# An antibody Fv at the surface of FeaR

The target, the transcriptional activator FeaR from Klebsiella pneumoniae: MRPVLHQRDPAPSRREKQFQKIIALIDASIQSEHLRPEWLASETGMSVRSLYRLFADQGLVVAQYIKNRRLDLCAQALQNVHDDEKLAGIGYRWGFSDHSHFSTAFKQRFGVTPGEYRKRCR

The starting antibody Fv: VH: QVQLVQSGAEVKKPGASVKVSCKASGYTFTDDVFEWVRQAPRQGLEWMGEIVTYDATTRLNQKFKDRVTMTRDTSTSTVYMELSSLRSEDTAVYYCARYILNANEFYWGQGTLVTVSS VL: DIVMTQTPLSLSVTPGQPASISCRSSQSLEMSDGNSALYWYLHKPGQPPQLLIYEASNRASGVPDRFSGSGSGTDFTLKISRVEAEDVGVYYCMQDSRSPDTFGGGTKVEIK

Co-folded model of the target and the binder:
Amino acid sequence: MRPVLHQRDPAPSRREKQFQKIIALIDASIQSEHLRPEWLASETGMSVRSLYRLFADQGLVVAQYIKNRRLDLCAQALQNVHDDEKLAGIGYRWGFSDHSHFSTAFKQRFGVTPGEYRKRCR
Amino acid sequence: QVQLVQSGAEVKKPGASVKVSCKASGYTFTDDVFEWVRQAPRQGLEWMGEIVTYDATTRLNQKFKDRVTMTRDTSTSTVYMELSSLRSEDTAVYYCARYILNANEFYWGQGTLVTVSS
Amino acid sequence: DIVMTQTPLSLSVTPGQPASISCRSSQSLEMSDGNSALYWYLHKPGQPPQLLIYEASNRASGVPDRFSGSGSGTDFTLKISRVEAEDVGVYYCMQDSRSPDTFGGGTKVEIK
Repeated sequence: MRPVLHQRDPAPSRREKQFQKIIALIDASIQSEHLRPEWLASETGMSVRSLYRLFADQGLVVAQYIKNRRLDLCAQALQNVHDDEKLAGIGYRWGFSDHSHFSTAFKQRFGVTPGEYRKRCR
Repeated sequence: QVQLVQSGAEVKKPGASVKVSCKASGYTFTDDVFEWVRQAPRQGLEWMGEIVTYDATTRLNQKFKDRVTMTRDTSTSTVYMELSSLRSEDTAVYYCARYILNANEFYWGQGTLVTVSS
Repeated sequence: DIVMTQTPLSLSVTPGQPASISCRSSQSLEMSDGNSALYWYLHKPGQPPQLLIYEASNRASGVPDRFSGSGSGTDFTLKISRVEAEDVGVYYCMQDSRSPDTFGGGTKVEIK
């Protein structure tokens, strides 16, 4: 679930604006191998612990958020796309370096393997 | 409840290596950041580095860059810090700490005494 | 590396009296996000360290309001309005504005 889906106030606080800026940067960088908490902190001019805290205020862990965001994008790719892309290729495209780790993480999040997920969408 | 349990005290000779473990229990070992900090006798605290369990990415103190390795084993919910080419000044208590979501603080292990002596 | 200098090195305080600890950094700890990358830890005897103050002035969860942090730039202060017996230990400032993270040398606080 994306944190920004449940808007509460049309005039967000400075911290909310910063969080949304970081979320946008994560989405823009989601395929990059450089996407790490240290890199995010550097790109946004904050310390790593300030970044951890900003996500904690939203009930999130930065590394877990990135992983889950990548998995969500993998799931979208499995739903919307060409039958000819291999499962490993989808995981790789969205930042997973190991198919076994991708498959395990995907199953933990969605309850089924990526292959099962794609089959059910077709 | 969350607990971090570190491996027991070790005595090593100069030039050897030591690998300290930090096992997390009371929750599912997932996407965490673990820090390593040490304290030599009568000295202050010294940051050694951190490891992100998502992909094992590390941020290491360059003082230790050639001698420190941080790893994790998700199947045992354990992080490790290995320090090689030990010197007498590496005698210290080594702490692991885990960042805690929603508390903006770290939970700490009990510490592991490593003694380097001839 | 950023050098963190704490004063005093030790402090002996009558119970109920205030205490003040200074931390000076060799470089500014101000970040572009408007926060100071400065933290205070307490290392009590027989316990692992615990976080008291983050980003110069914010109390960590469960920390009594007798602890307060202030300062900016290169000069920071931790104040204890009324020292209690449970406050005994070594206090450290720490910065994470630049890698590596570095701690001050510590200030030992005792009751007497």

Numbering ran sequentially along each chain shown, without an antibody numbering scheme. Every structure was predicted, and every binding outcome was computed from those structures rather than measured.

The site centred on target residues G45 to R53, where a loop led into a helix bearing R49, S50, Y52 and R53. The antibody met the positive charge there with acids: heavy-chain E35 and light-chain D96 and D101 formed salt bridges with target R49, while light-chain E55 paired with target R53. Heavy-chain V33 and E50 contacted target Y52, and light-chain M31, S32 and D33 lay along target G45 and M46.

Each step was made on the baseline, meaning the best design up to that point, and was compared with it.

## The acids around target R49 and R53

Step 1 assessed heavy-chain Y54N with light-chain D101T; the binder was predicted to underperform the baseline. The tyrosine, in CDR-H2, had rested against target K67, and the aspartate, in CDR-L3, had paired with target R49. Asparagine offered less packing surface and threonine no charge, so either could have been responsible. The variant could not be placed reliably on the target, which left its contacts unknown, and the starting design remained the baseline.

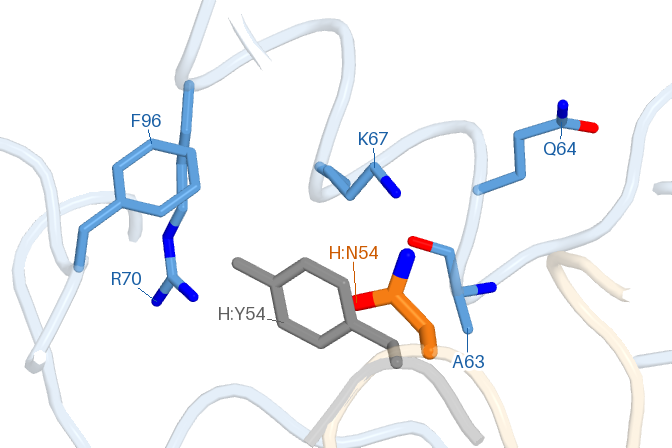
Heavy-chain Y54N, laid onto the earlier pose near target Q64 and K67, with the old side chain gray, the new one orange and target residues blue. Only one of the repeated predictions is pictured each time, with dashes for its possible hydrogen bonds; the text counts only contacts that most of the models share.

In step 2, the light-chain D96L variant, predicted recognition of the target was far poorer. This CDR-L3 aspartate had hydrogen-bonded to target S47 and the backbone of target R49, while also packing and forming a salt bridge with that arginine. A leucine side chain had neither the charge nor the oxygens for those polar interactions. No dependable pose emerged, but their loss was the likely cause, and the aspartate stayed.

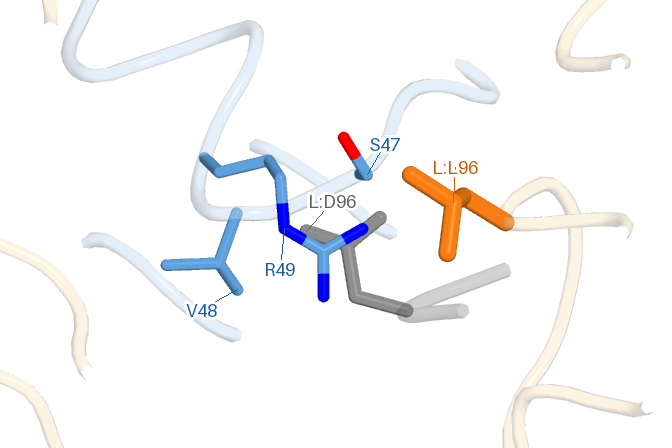
Light-chain D96L beside target S47, V48 and R49.

Step 3 combined light-chain D33S and E55A, and the variant's computed affinity decreased sharply. Light-chain D33, in CDR-L1, had packed against target M46 and made a backbone hydrogen bond with target R14. Light-chain E55, in CDR-L2, had hydrogen-bonded to target S50 and paired with target R53, roles that alanine could not fill. With both changed and the pose uncertain, the cost could not be divided between them. Neither was kept.

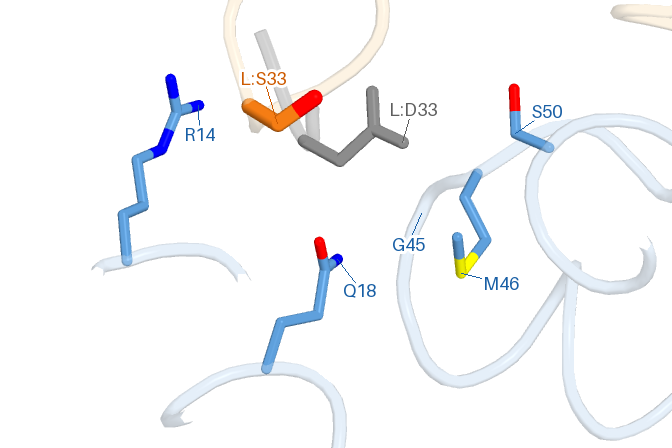
Light-chain D33S, overlaid on the earlier pose, with target R14, Q18 and M46.

## CDR-H2 and CDR-L1

Step 4 assessed heavy-chain V52Y; the binder was predicted to outperform the baseline. The CDR-H2 valine had only grazed target A63, whereas the tyrosine reached target Y52, probably gaining from the broad contact between aromatic side chains. The light chain also adjusted: its M31 met target S50, its S32 gained hydrogen bonds to target Q18 and the T44 backbone, and its D33 lost the backbone bond with target R14. The replacement was carried forward.

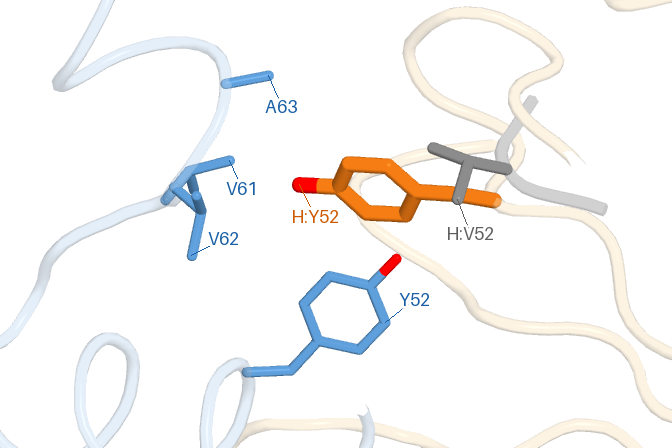
Heavy-chain V52Y near target Y52 and A63, with the old binder laid onto the new pose.

In step 5, the variant with light-chain D33G and A37L, modelled recognition was much poorer. In the new baseline, light-chain D33 formed a salt bridge with target R15 and lay against target Q18 and M46, while light-chain A37 just brushed target S47. Glycine may have removed packing and loosened CDR-L1, or leucine may have crowded the target loop. No trustworthy pose was available to distinguish these ideas, and both replacements were dropped.

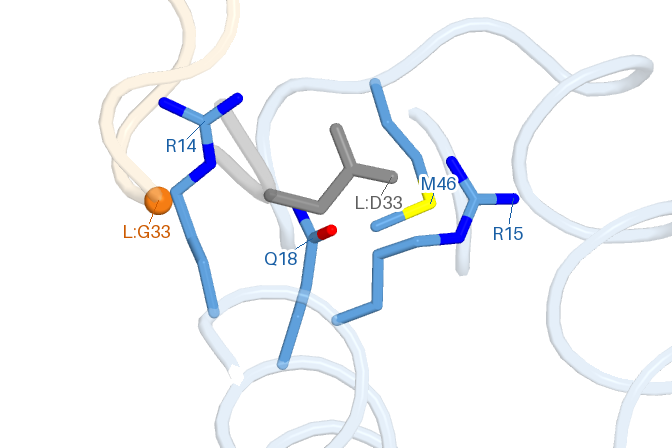
Light-chain D33G among target R14, R15, Q18 and M46.

Step 6 paired heavy-chain Y52H with light-chain M31Q, and predicted affinity was maintained. Histidine still laid a ring against target Y52. The methionine had packed against target M46, S47 and S50; glutamine instead hydrogen-bonded to those serines. Elsewhere, heavy-chain E50 gained a salt bridge with target R49, and light-chain D33 lost its packing with target M46. Polar gains seemed to offset lost packing, and the baseline stood.

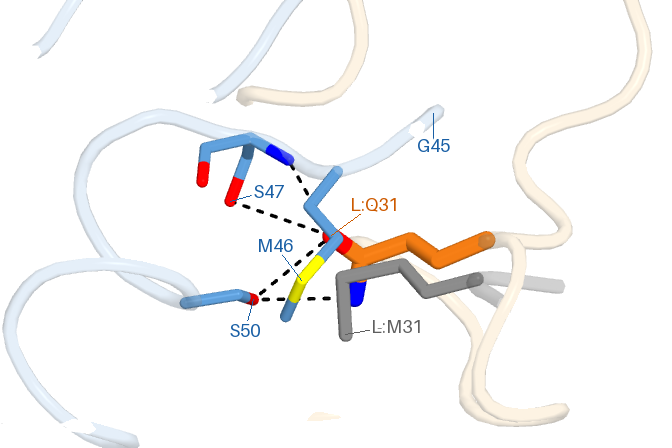
Light-chain M31Q with target M46, S47 and S50.

Step 7 assessed light-chain D33Y; the binder was expected to perform like the baseline. Tyrosine gave up the salt bridge with target R15 but kept the packing with target Q18 and M46. It also lay against target R14 and R15 and made a backbone hydrogen bond with the former. Negative charge therefore appeared dispensable here when a larger surface took its place. The baseline retained aspartate.

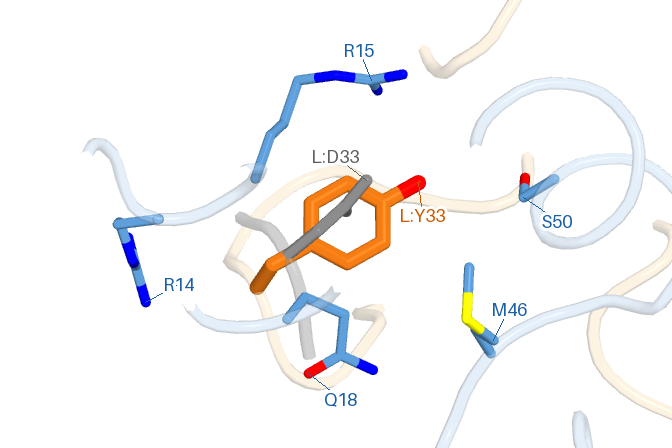
Light-chain D33Y beside target R14, R15, Q18 and M46.

## CDR-H3 and the central helix

In step 8, the heavy-chain L101I variant, predicted recognition was better. Both side chains packed against target Y52, so the direct contact did not explain the gain. Isoleucine, branching closer to the backbone, may have altered how the loop sat. Heavy-chain Y54 gained a hydrogen bond to target K67, and heavy-chain R59 no longer lay near the like charge of target R49. Meanwhile, light-chain D96 lost its bond to target S47, and light-chain D101 its salt bridge with target R49. This variant became the baseline.

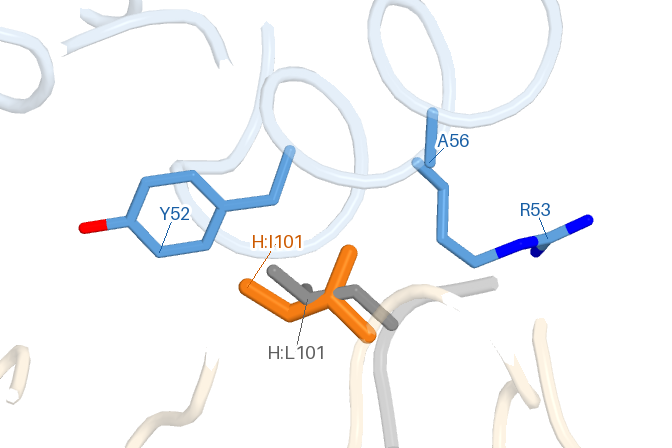
Heavy-chain L101I near target Y52, R53 and A56.

Step 9 introduced heavy-chain N102R and F106W, and computed affinity increased. The asparagine had skimmed target A56, and the arginine found no lasting partner. The phenylalanine had packed against target R49, whereas tryptophan only brushed target R53.

The surrounding contacts shifted too. Heavy-chain Y99 exchanged packing with target R49 for a hydrogen bond to target R53, and heavy-chain E50 gained a salt bridge with target R49, although heavy-chain R59 again approached that arginine. Heavy-chain N104 and light-chain Y39 lost packing with target R53 and R49, respectively. The benefit was plausibly indirect and could not be assigned to either replacement alone. Both were carried forward.

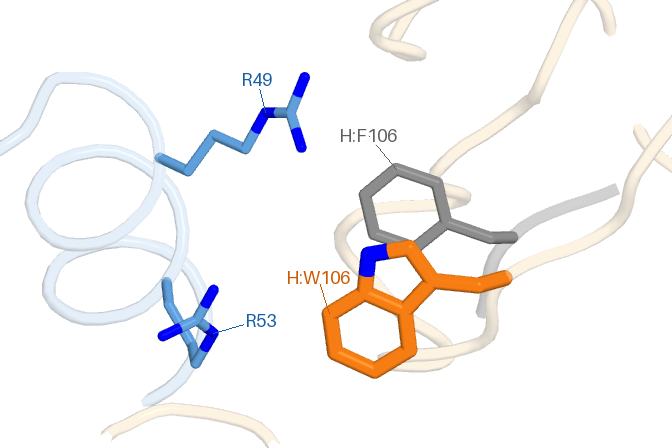
Heavy-chain F106W with target R49 and R53.

Step 10 assessed heavy-chain R102E; the binder was predicted to underperform the baseline. Where arginine had made no stable contact, glutamate lightly touched target R53 without forming a salt bridge. Heavy-chain N104 lost a hydrogen bond to target R53 and light-chain D33 lost packing with target Q18, while light-chain D96 gained packing with target R49. Simply adding an acid near a basic patch appeared insufficient, and arginine stayed.

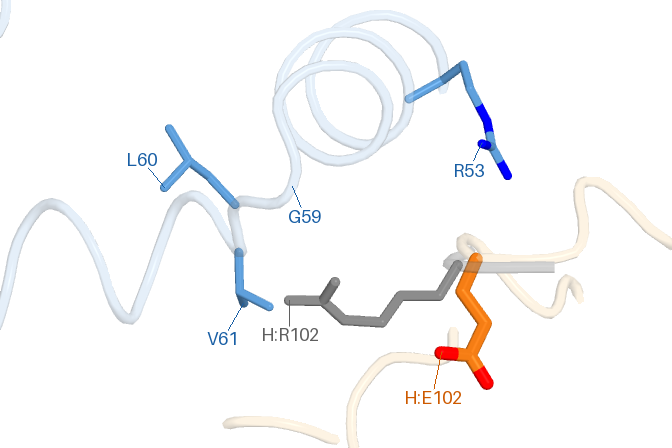
Heavy-chain R102E near target R53 and V61.

## The flanks of the site

In step 11, the light-chain S32T variant, modelled recognition was intact. Threonine reproduced the serine's hydrogen bonds with target R14, Q18, T44 and G45, along with its packing against target G45. Both residues offered a hydroxyl and the same backbone groups, and the extra methyl apparently added little. Serine was retained.

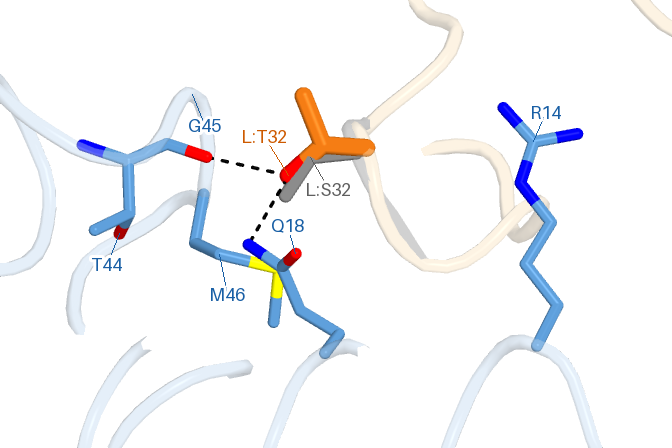
Light-chain S32T among target R14, Q18, T44 and G45.

In step 12, the heavy-chain R102K variant's predicted affinity was maintained. Lysine made glancing contact with target V61, where arginine had lacked a steady partner. The bond from heavy-chain N104 to target R53 disappeared again, so its loss alone was unlikely to explain the glutamate result. The position seemed to prefer positive to negative charge, for reasons the contacts did not reveal. The baseline was unchanged.

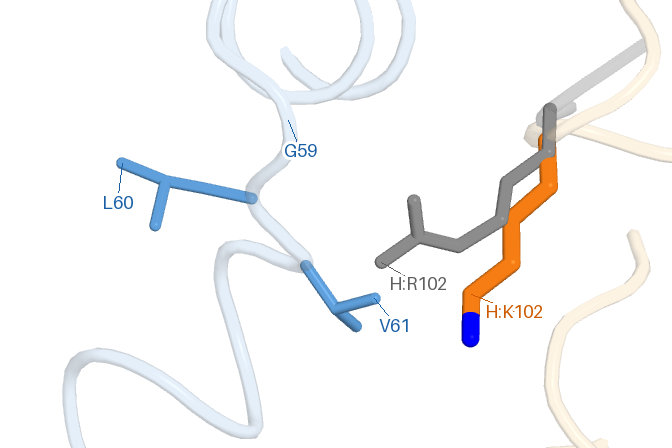
Heavy-chain R102K beside target G59, L60 and V61.

Step 13 assessed heavy-chain R59Y with light-chain D33A; the binder was predicted to fall far below the baseline. The CDR-H2 arginine had packed against target E38 while lying near target R49, so tyrosine might have removed attraction as well as repulsion. Alanine could not reproduce the aspartate's salt bridge with target R15 and offered less surface to target Q18 and M46. The pose was unresolved, and the pair was discarded. Every small residue tried at light-chain position 33 had accompanied a large loss, though always alongside another replacement.

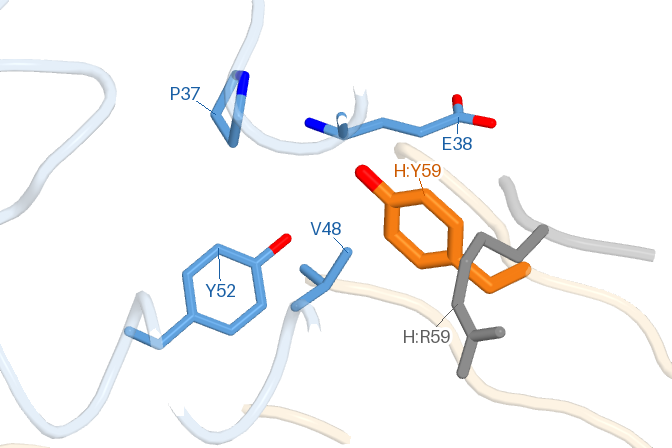
Heavy-chain R59Y near target E38, V48 and Y52.

In step 14, the variant with heavy-chain T57Y and light-chain D101Y, computed recognition was better. The CDR-H2 threonine had made no consistent contact, but tyrosine packed against target R36 and E38, and nearby heavy-chain D55 gained a salt bridge with target R36. Light-chain D101 by then only grazed target R49, and its replacement lightly touched target V48 and R49.

Heavy-chain R59 no longer sat near target R49, while salt bridges from heavy-chain E50 to target R49 and light-chain E30 to target R14 were lost. The wider CDR-H2 footprint offered a plausible explanation, but neither replacement was tested alone. Both entered the baseline.

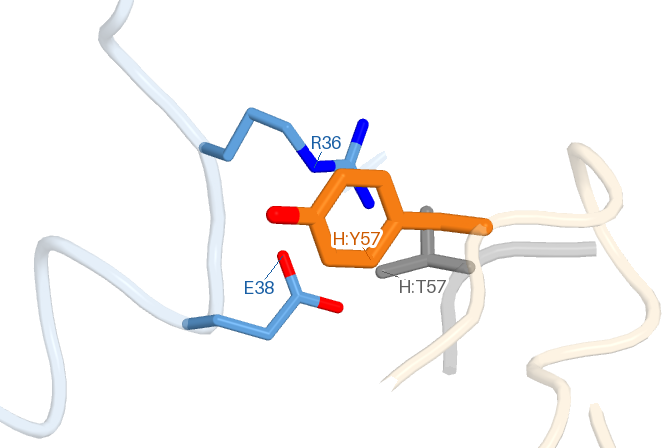
Heavy-chain T57Y with target R36 and E38.

In step 15, the light-chain G34Q variant's expected affinity was maintained. The CDR-L1 glycine had scarcely reached target R14, whereas glutamine packed against it and formed a hydrogen bond. However, light-chain S32 lost its bond to target Q18, perhaps cancelling the gain. Glycine was kept.

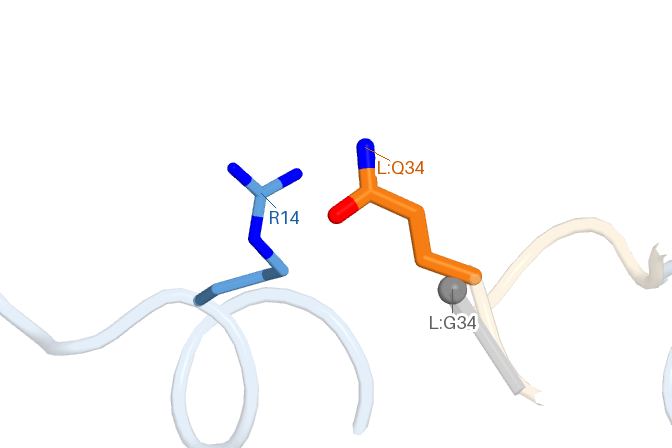
Light-chain G34Q beside target R14.

## The whole interface

The best design overall came from step 14 and carried heavy-chain V52Y, T57Y, L101I, N102R and F106W with light-chain D101Y. It was predicted to bind far better than the start, with moderate confidence in the modelled interface.

Its sequence: VH: QVQLVQSGAEVKKPGASVKVSCKASGYTFTDDVFEWVRQAPRQGLEWMGEIYTYDAYTRLNQKFKDRVTMTRDTSTSTVYMELSSLRSEDTAVYYCARYIIRANEWYWGQGTLVTVSS VL: DIVMTQTPLSLSVTPGQPASISCRSSQSLEMSDGNSALYWYLHKPGQPPQLLIYEASNRASGVPDRFSGSGSGTDFTLKISRVEAEDVGVYYCMQDSRSPYTFGGGTKVEIK

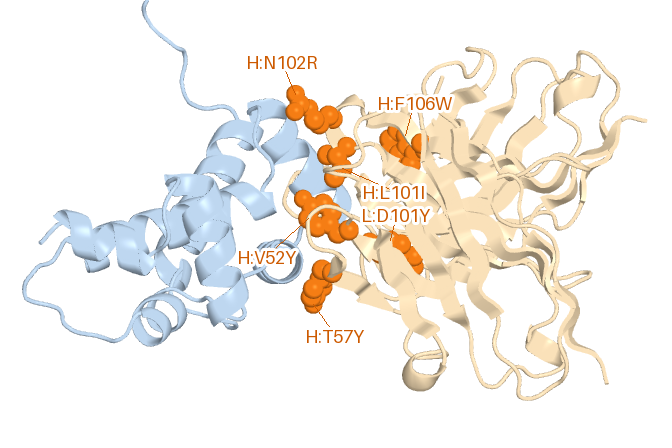
The final complex, with the target pale blue, the binder pale orange and side chains that differ from the start as orange spheres.

At the centre, the predictions favored precisely placed acids: heavy-chain E35 and light-chain D96 facing target R49, and light-chain E55 facing target S50 and R53, with heavy-chain Y99 contacting both arginines. Around target Y52 they favored a ring at heavy-chain position 52 and isoleucine over leucine at heavy-chain position 101, alongside heavy-chain V33.

On the flanks, the favored design set heavy-chain Y54 against target V61, A63 and Q64, and heavy-chain D55 and Y57 against target R36. Light-chain position 32 accepted either serine or threonine, and position 33 either aspartate or tyrosine. The predictions argued against leucine at light-chain position 96 and glutamate at heavy-chain position 102. Less certainly, because the evidence came from paired replacements, they also argued against shrinking light-chain D33, light-chain E55 or heavy-chain Y54.